Nanobody variants against an HdeA/HdeB family protein

The target was an HdeA/HdeB family protein from Thauera: MKIRPFVCSLALCLGLSAPNAGAEPAQGDEMERARCSGIIDLFVAADPALEKDEQALAAAQDRAYVFLMWAHGYLSGRDGIDFARRPLNQDGITALVGEIYAVCRNDEARLFLDAVKEIR

The starting nanobody, numbered sequentially along its chain, was: DVQLVESGGGLVQAGGSLRLSCAASGFDLSKYHVYWGRQAPGKGREWVSDIFRITNIAYYASSVKGRFTISRDNAKNTLYLQMNNLKPEDTALYYCVKRSRSGLVKSEVWGQGTQVTVSS

Backbone model:
Amino acid sequence: MKIRPFVCSLALCLGLSAPNAGAEPAQGDEMERARCSGIIDLFVAADPALEKDEQALAAAQDRAYVFLMWAHGYLSGRDGIDFARRPLNQDGITALVGEIYAVCRNDEARLFLDAVKEIR
Amino acid sequence: DVQLVESGGGLVQAGGSLRLSCAASGFDLSKYHVYWGRQAPGKGREWVSDIFRITNIAYYASSVKGRFTISRDNAKNTLYLQMNNLKPEDTALYYCVKRSRSGLVKSEVWGQGTQVTVSS
């Protein structure tokens, strides 16, 4: 991906690139509607061993981290902040992915927000 | 030329054991998301177990946890499912699924399956 931060003609600023979801009204609405099947698909898409397209991989990883950070914050608010239990390093993030996978895999139709509440 | 071939099914009495094999060809089993699923007569498909690539941890459906054990032999490119304390409810066609993405489209490769029949 090539970005030219100092060149912004009117045509470029008006989004002559492919239409994207950049005008979506709210991130919270997307989070509220996300189902476990979509989260599992996102985790698969964010796996560098499975996705060879670097651009698609980076986008999926950025997206996955939004859900992971929200889940981490929710759990910390519910259980108290404890970085020894839930570190914000690669091992801790991998463990959180596993916890989400465990509650989501058995019922892929459930909402992500409901599934996160069941993580112990 | 991706292929999954299941074997090891059969007729067994309740309480018995079977070991299923899923031999993969055309790809490296350790580098893709492959899972065991089953389909009982007149029912939908059900995820049973996998080794989730991101965590490298085995996961199980609640109905089989503690009775089934998944393992992988990378040298033989084969995934195994050891099924102990089998119940009539475990009667199903068991198969492997390779889950992958092609851009934005999720795709799956299915084996032909191996029948497991558990008599009461």

Every structure and outcome described here is a computed prediction, and none was checked by experiment.

The first mutant, T55V, lowered computed binding relative to the start, which remained the incumbent. Thr55 in the binder's CDR2 had only grazed the target's Thr94 and Gly98. Valine is similar in shape but has a methyl in place of the hydroxyl. The mutant could not be placed on the target with confidence, and such faint contacts did not explain the loss.

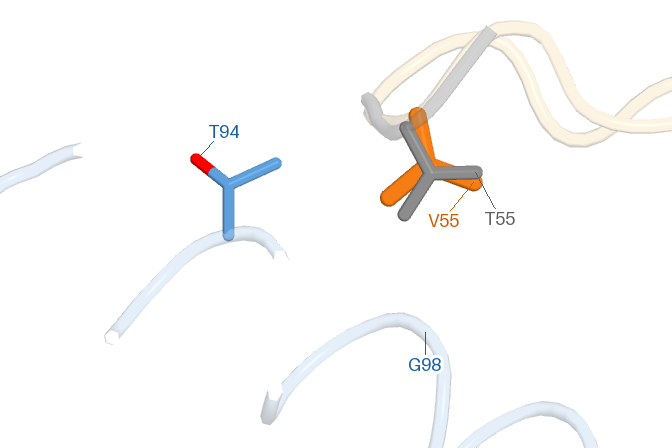
T55V is shown with the old side chain in gray, the new one in orange, and target residues Thr94 and Gly98 in blue. Dashes in these pictures mark polar contacts in a single prediction; a bond that most other predictions lack is treated as absent in the text.

With I54H, also in CDR2, computed binding went down. The binder's Ile54 had rested against the target's Phe43 and Asp47, whereas the histidine mutant had no reliable pose. A flat, polar imidazole was probably a poorer partner for the phenylalanine ring here than a branched hydrocarbon.

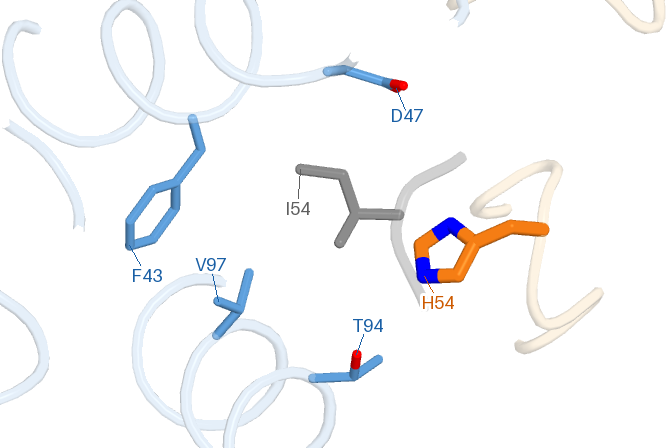
I54H is overlaid on the earlier pose, with target residues Phe43, Asp47, Thr94 and Val97.

The double mutant I54Y+Y59T also reduced computed binding. Besides replacing the isoleucine beside the target's Phe43, it removed a CDR2 aromatic ring that had lain along a target helix at Gly98, Tyr101 and Ala102. No dependable complex emerged. Tyrosine may have been too bulky at 54, or threonine too short at 59, but the effects could not be separated.

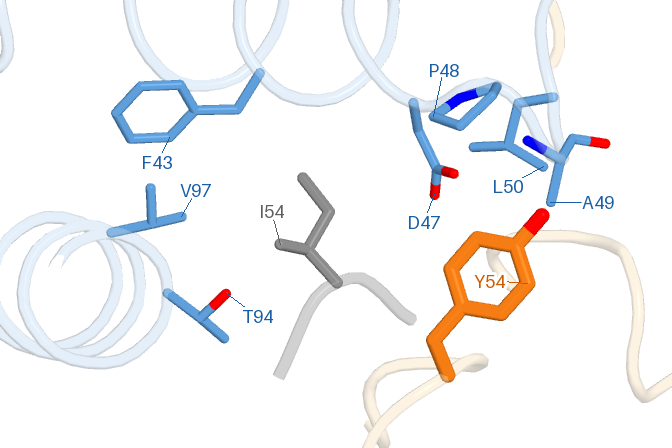
I54Y is overlaid on the earlier pose, near target Phe43, Val97 and the stretch from Asp47 to Leu50.

Computed binding fell for K31T+T55P. Both binder residues had been peripheral, with Lys31 in CDR1 just reaching the target's Leu50 and Thr55 brushing its Thr94 and Gly98. Proline restricts the backbone and could have distorted CDR2, but the mutant's placement was uncertain and the old contacts offered no clear cause.

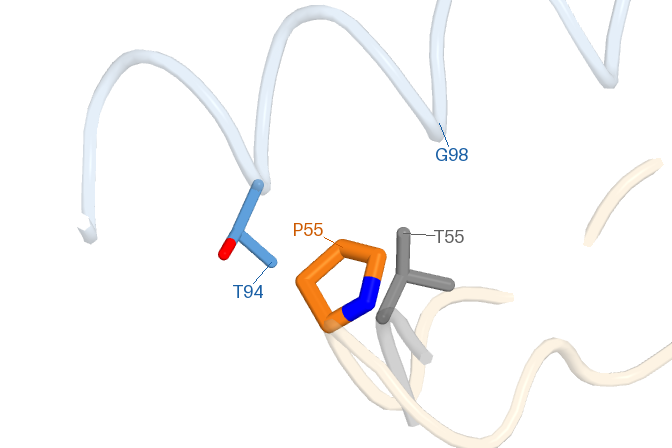
T55P is shown beside target residues Thr94 and Gly98.

I54R took computed binding down, leaving the start as the incumbent. An arginine might in principle have paired with the target's Asp47, but no trustworthy pose supported that. With histidine and tyrosine also having fared poorly, the latter in a double mutant, the site beside the target's Phe43 appeared to prefer a compact, nonpolar side chain.

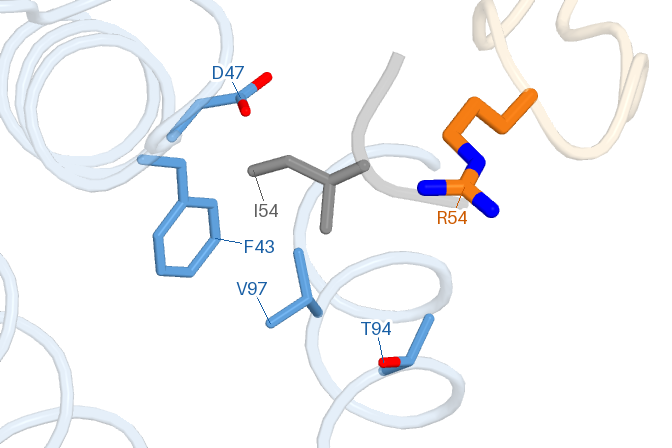
I54R is superposed on the earlier pose, among target residues Phe43, Asp47, Thr94 and Val97.

L104G, in CDR3, raised computed binding and became the incumbent. Leu104 had made no persistent contact with the target. In the mutant, the backbones of both Gly104 and its neighbor Gly103 hydrogen-bonded to the target's Glu51, while the binder's Arg53 gave up its packing against target Leu50. Glycine permits backbone angles that other residues disfavor, so the likely explanation was that CDR3 could now turn its main chain toward the glutamate.

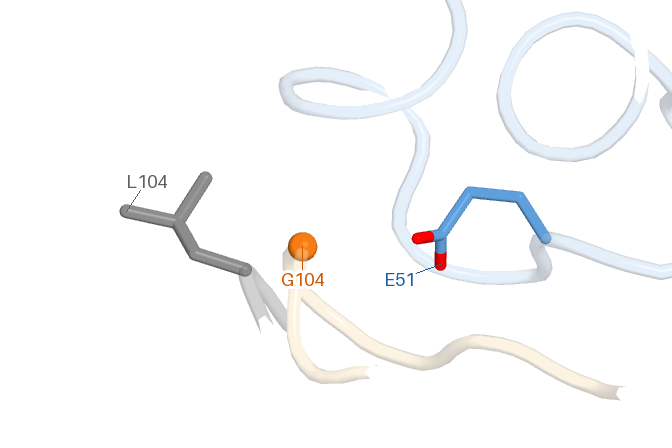
L104G is shown with the target's Glu51.

On that background, F52E+G103E sent computed binding sharply down. Phe52 in CDR2 had packed against the target's Tyr101, and Gly103 had bonded through its backbone to the target's Glu51. The mutant had no convincing pose. One edit traded an aromatic contact for a charge and the other put a carboxylate near an acidic loop, so either could have been responsible.

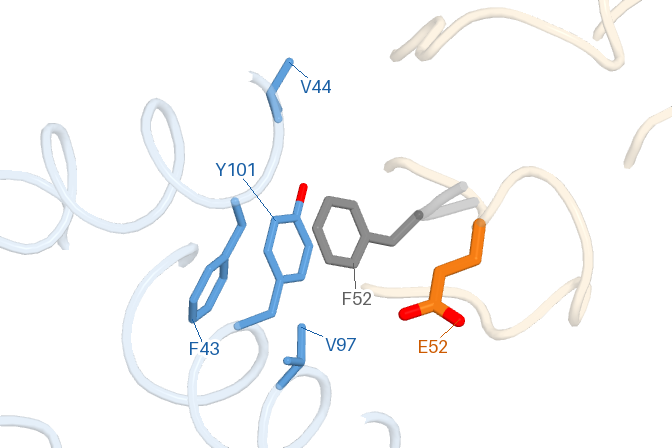
F52E is overlaid on the earlier pose, with target residues Phe43, Val44, Val97 and Tyr101.

The single edit S102H caused a large drop in computed binding. Ser102 in CDR3 had made only glancing contact with the target's Glu51, too little to account for the result, and the mutant's contacts could not be assigned. Possibly the turn leading into the binder's Gly103 and Gly104 had room only for a small residue.

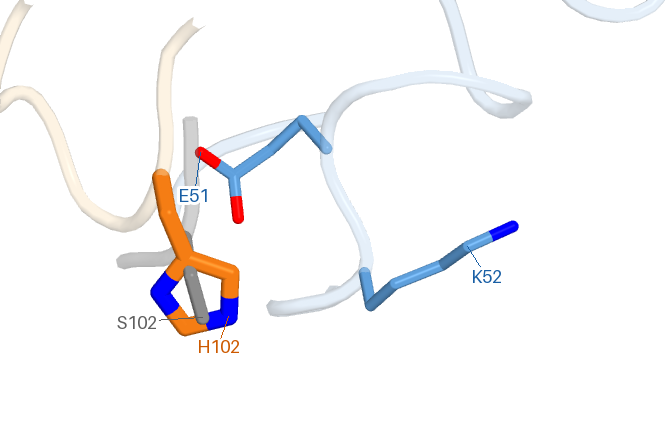
S102H is shown next to target residues Glu51 and Lys52.

Computed binding went down with R99V. Arg99 in CDR3 had occupied a mixed environment, forming a salt bridge with the target's Asp41 while lying close to the like charge of its Arg105. Valine removed both the attraction and the repulsion, and gave no secure pose. Presumably this short side chain offered too little packing to make up for the salt bridge.

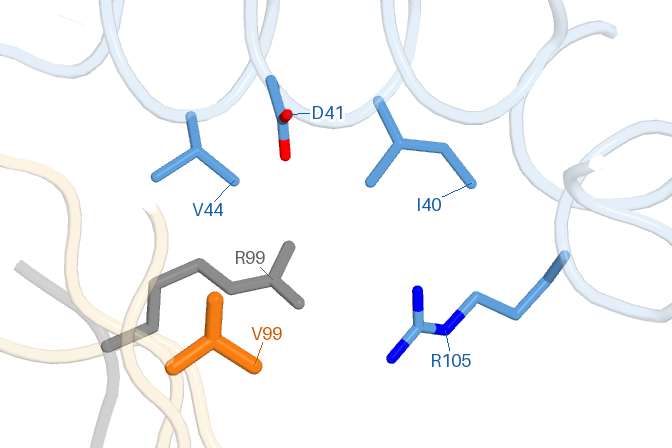
R99V is shown with target residues Ile40, Asp41, Val44 and Arg105.

D50F drove computed binding far below the incumbent's. Asp50 in CDR2 had hydrogen-bonded to the target's Tyr101, packed against it, and formed a salt bridge with the target's Arg105. Phenylalanine can supply neither polar interaction and needs much more room. Although the mutant could not be positioned reliably, this single edit suggested that the aspartate was an anchor of the interface.

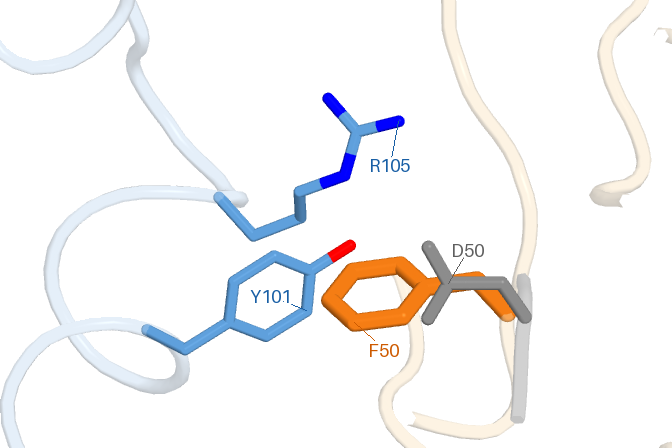
D50F is superposed on the earlier pose, beside target residues Tyr101 and Arg105.

For T55S+G103N, computed binding fell steeply. Serine was a modest change at a binder position that only skimmed the target's Thr94 and Gly98, while asparagine replaced a glycine whose backbone held the target's Glu51. Disturbance of the CDR3 turn seemed the likelier cause, but there was no firm pose to inspect, and position 55 had already proved sensitive to a small change.

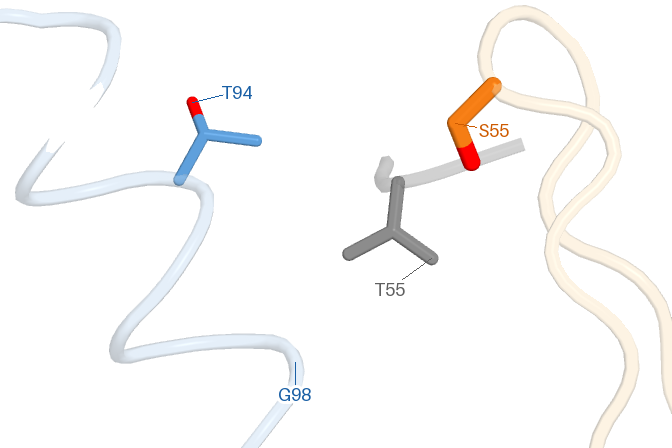
T55S is overlaid on the earlier pose, near target residues Thr94 and Gly98.

Y35E+G104H lowered computed binding. The binder's Tyr35, in CDR1, had lightly touched the target's Arg105, so a glutamate there might have formed a salt bridge, but the modelled complex was too uncertain to show one. Histidine at 104 restored a bulky side chain where glycine had bonded to the target's Glu51. That may have undone the earlier gain, though neither edit was tried alone.

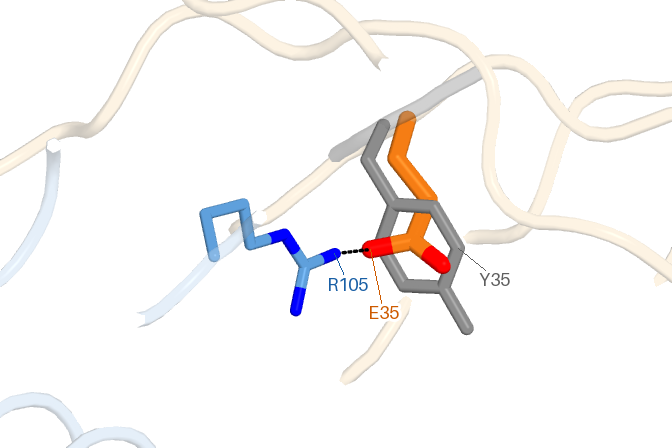
Y35E is shown with the target's Arg105.

A large fall in computed binding followed G103R+K106L. Both CDR3 residues had engaged acidic groups on the target, Gly103 through its backbone bond to Glu51 and Lys106 through a salt bridge with Asp41. The mutant's binding mode was unresolved. Leucine cannot pair with an aspartate, and arginine, despite a charge suited to Glu51, may have cost the loop its flexibility.

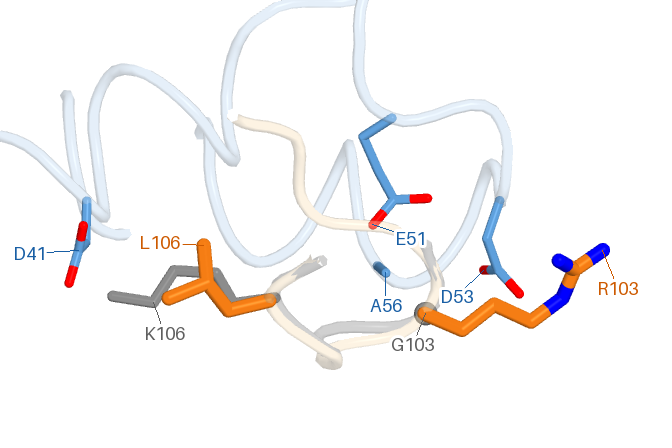
G103R+K106L is overlaid on the earlier pose, with target residues Asp41, Glu51, Asp53 and Ala56.

With Y32S+R99L, computed binding went up by a wide margin, and both edits joined L104G in the incumbent. In CDR1, Tyr32 had packed against the target's Leu50, which the smaller serine hardly reached. At binder position 99, leucine lost the salt bridge to target Asp41, removed the positive charge near target Arg105, and packed against target Val44.

Valine at 99 had removed the same charge and lowered computed binding, so relief of repulsion was not a sufficient explanation. Leucine's longer reach toward Val44 may have made the difference, or the serine may have let the loops settle more favorably. Neither edit was isolated, and the gain belonged to the pair.

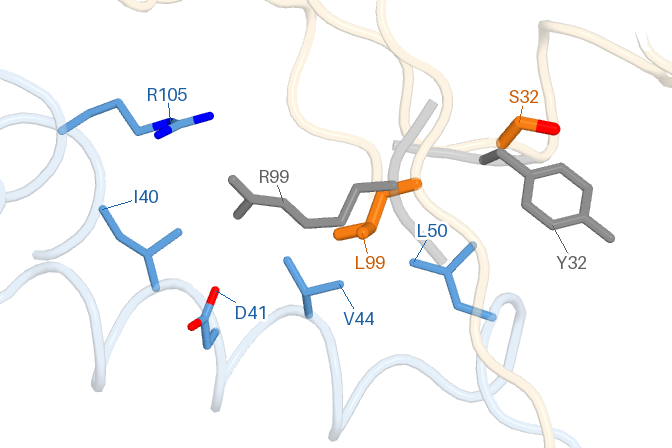
Y32S+R99L is shown with target residues Ile40, Asp41, Val44, Leu50 and Arg105.

Y59I brought computed binding down heavily from the new incumbent. The binder's Tyr59 had covered the target's Gly98, Tyr101 and Ala102, and no well-defined complex was obtained without it. Glycine and alanine leave a shallow patch on a helix, which a flat ring probably covered better than a branched side chain could. The earlier mutant carrying threonine at 59 was consistent with that reading.

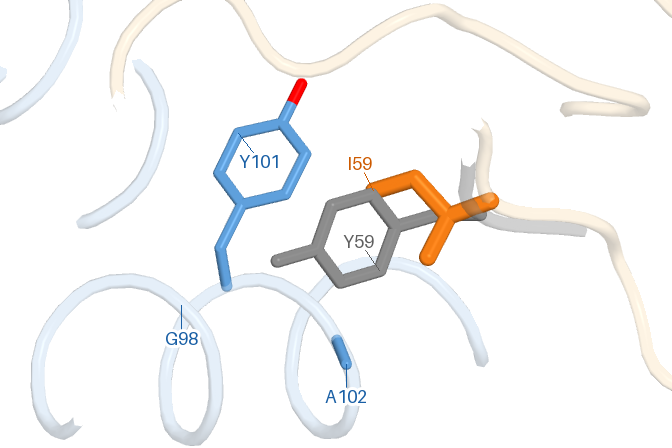
Y59I is shown against target residues Gly98, Tyr101 and Ala102.

Computed binding dropped a long way with D50M+R101I. Methionine removed the binder carboxylate that had engaged the target's Tyr101 and Arg105. In CDR3, isoleucine shortened the binder's Arg101, which had stretched across the target's Val44, Ala45 and Glu51. The new contacts could not be established. Given D50F, losing the aspartate might have been enough, so the cost of R101I remained unknown.

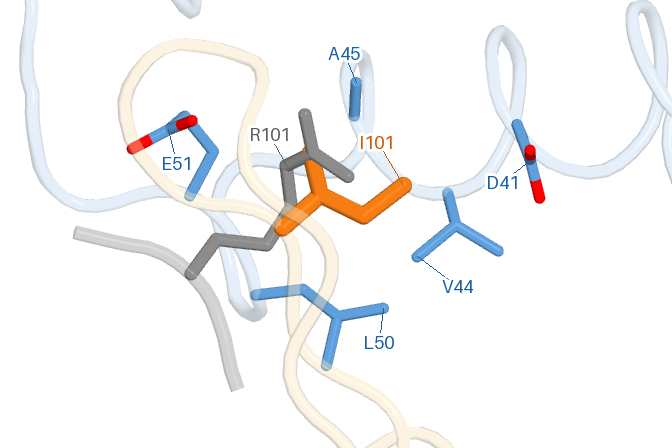
R101I is shown with target residues Asp41, Val44, Ala45, Leu50 and Glu51.

H33Y+L99I moved computed binding up, and this mutant became the incumbent. His33 in CDR1, which had hydrogen-bonded to the target's Tyr101 in the starting design, was by now packed against its Val44 and Leu50. Tyrosine kept those contacts and also reached the target's Asp47, packing against it and forming a hydrogen bond. Ile99 only brushed target Val44 and Leu50, a looser contact with Val44 than leucine had made.

Nearby, the binder's Arg53 and Ile54 stopped packing against Asp47, although Arg53 kept its salt bridge to it, and Ile54 gained contact with the target's Val97. The longer, hydroxyl-bearing ring at 33 was a plausible source of the improvement, but the two edits were only assessed together.

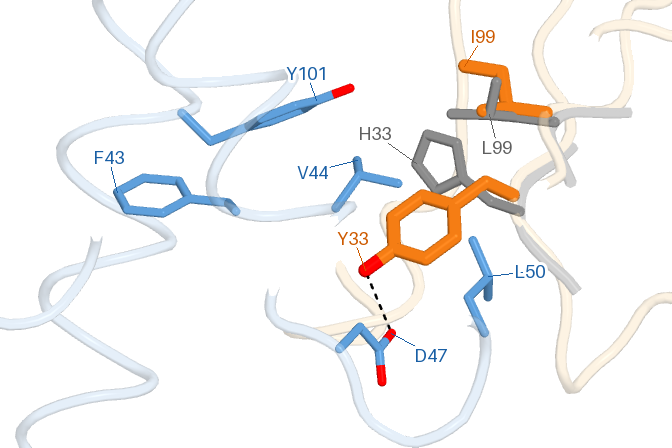
H33Y+L99I is shown with target residues Phe43, Val44, Asp47, Leu50 and Tyr101.

That mutant was the best design overall. It differed from the start by Y32S+H33Y+R99I+L104G, had far higher computed binding, and formed a confidently predicted interface. Its sequence was: DVQLVESGGGLVQAGGSLRLSCAASGFDLSKSYVYWGRQAPGKGREWVSDIFRITNIAYYASSVKGRFTISRDNAKNTLYLQMNNLKPEDTALYYCVKISRSGGVKSEVWGQGTQVTVSS

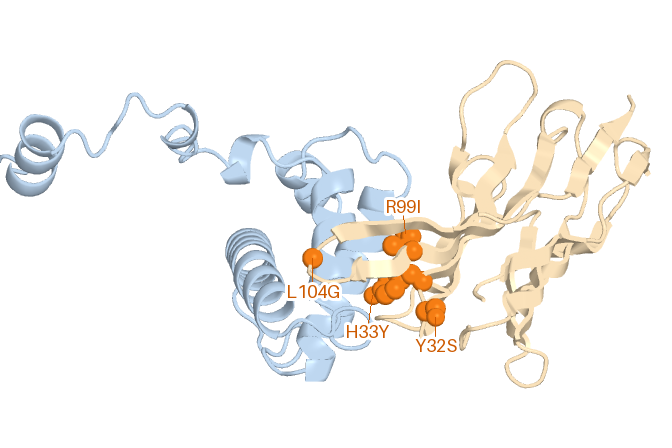
The final complex is shown with the target in pale blue, the binder in pale orange, and side chains that differ from the start as orange spheres.

Taken together, the predictions favored a binder that met the target's Tyr101 with aromatic rings and a short acidic side chain. Binder Phe52 and Tyr59 packed against it, with Tyr59 also covering target Ala102, while binder Asp50 hydrogen-bonded to it and paired with target Arg105. The framework extended this patch, placing Trp47 against Arg105 and hydrogen-bonding through Tyr60 and Ser62 to the target's Asn106.

Around the target's Phe43, Val44 and Leu50, the favored side chains were largely hydrophobic: isoleucine at binder position 54, tyrosine at 33 with a hydrogen bond to target Asp47, and leucine or isoleucine at 99 in the company of Ser32. The binder's long Arg101 lay across target Val44 and Ala45. The target's acidic residues each had a partner, with binder Arg53 opposite Asp47, Lys106 opposite Asp41, and the backbone of Gly103 and Gly104 holding Glu51.

The predictions disfavored replacing the binder's Asp50 with a hydrophobic residue, removing the ring at 59, putting polar or charged side chains at 54, and using valine at 55 or 99. Mutants that lost Phe52 or Lys106 also fared badly, though each carried a second edit. In CDR3, computed binding went down in every mutant that enlarged Ser102, Gly103 or Gly104, so the predictions favored keeping that stretch small and flexible beside the target's Glu51.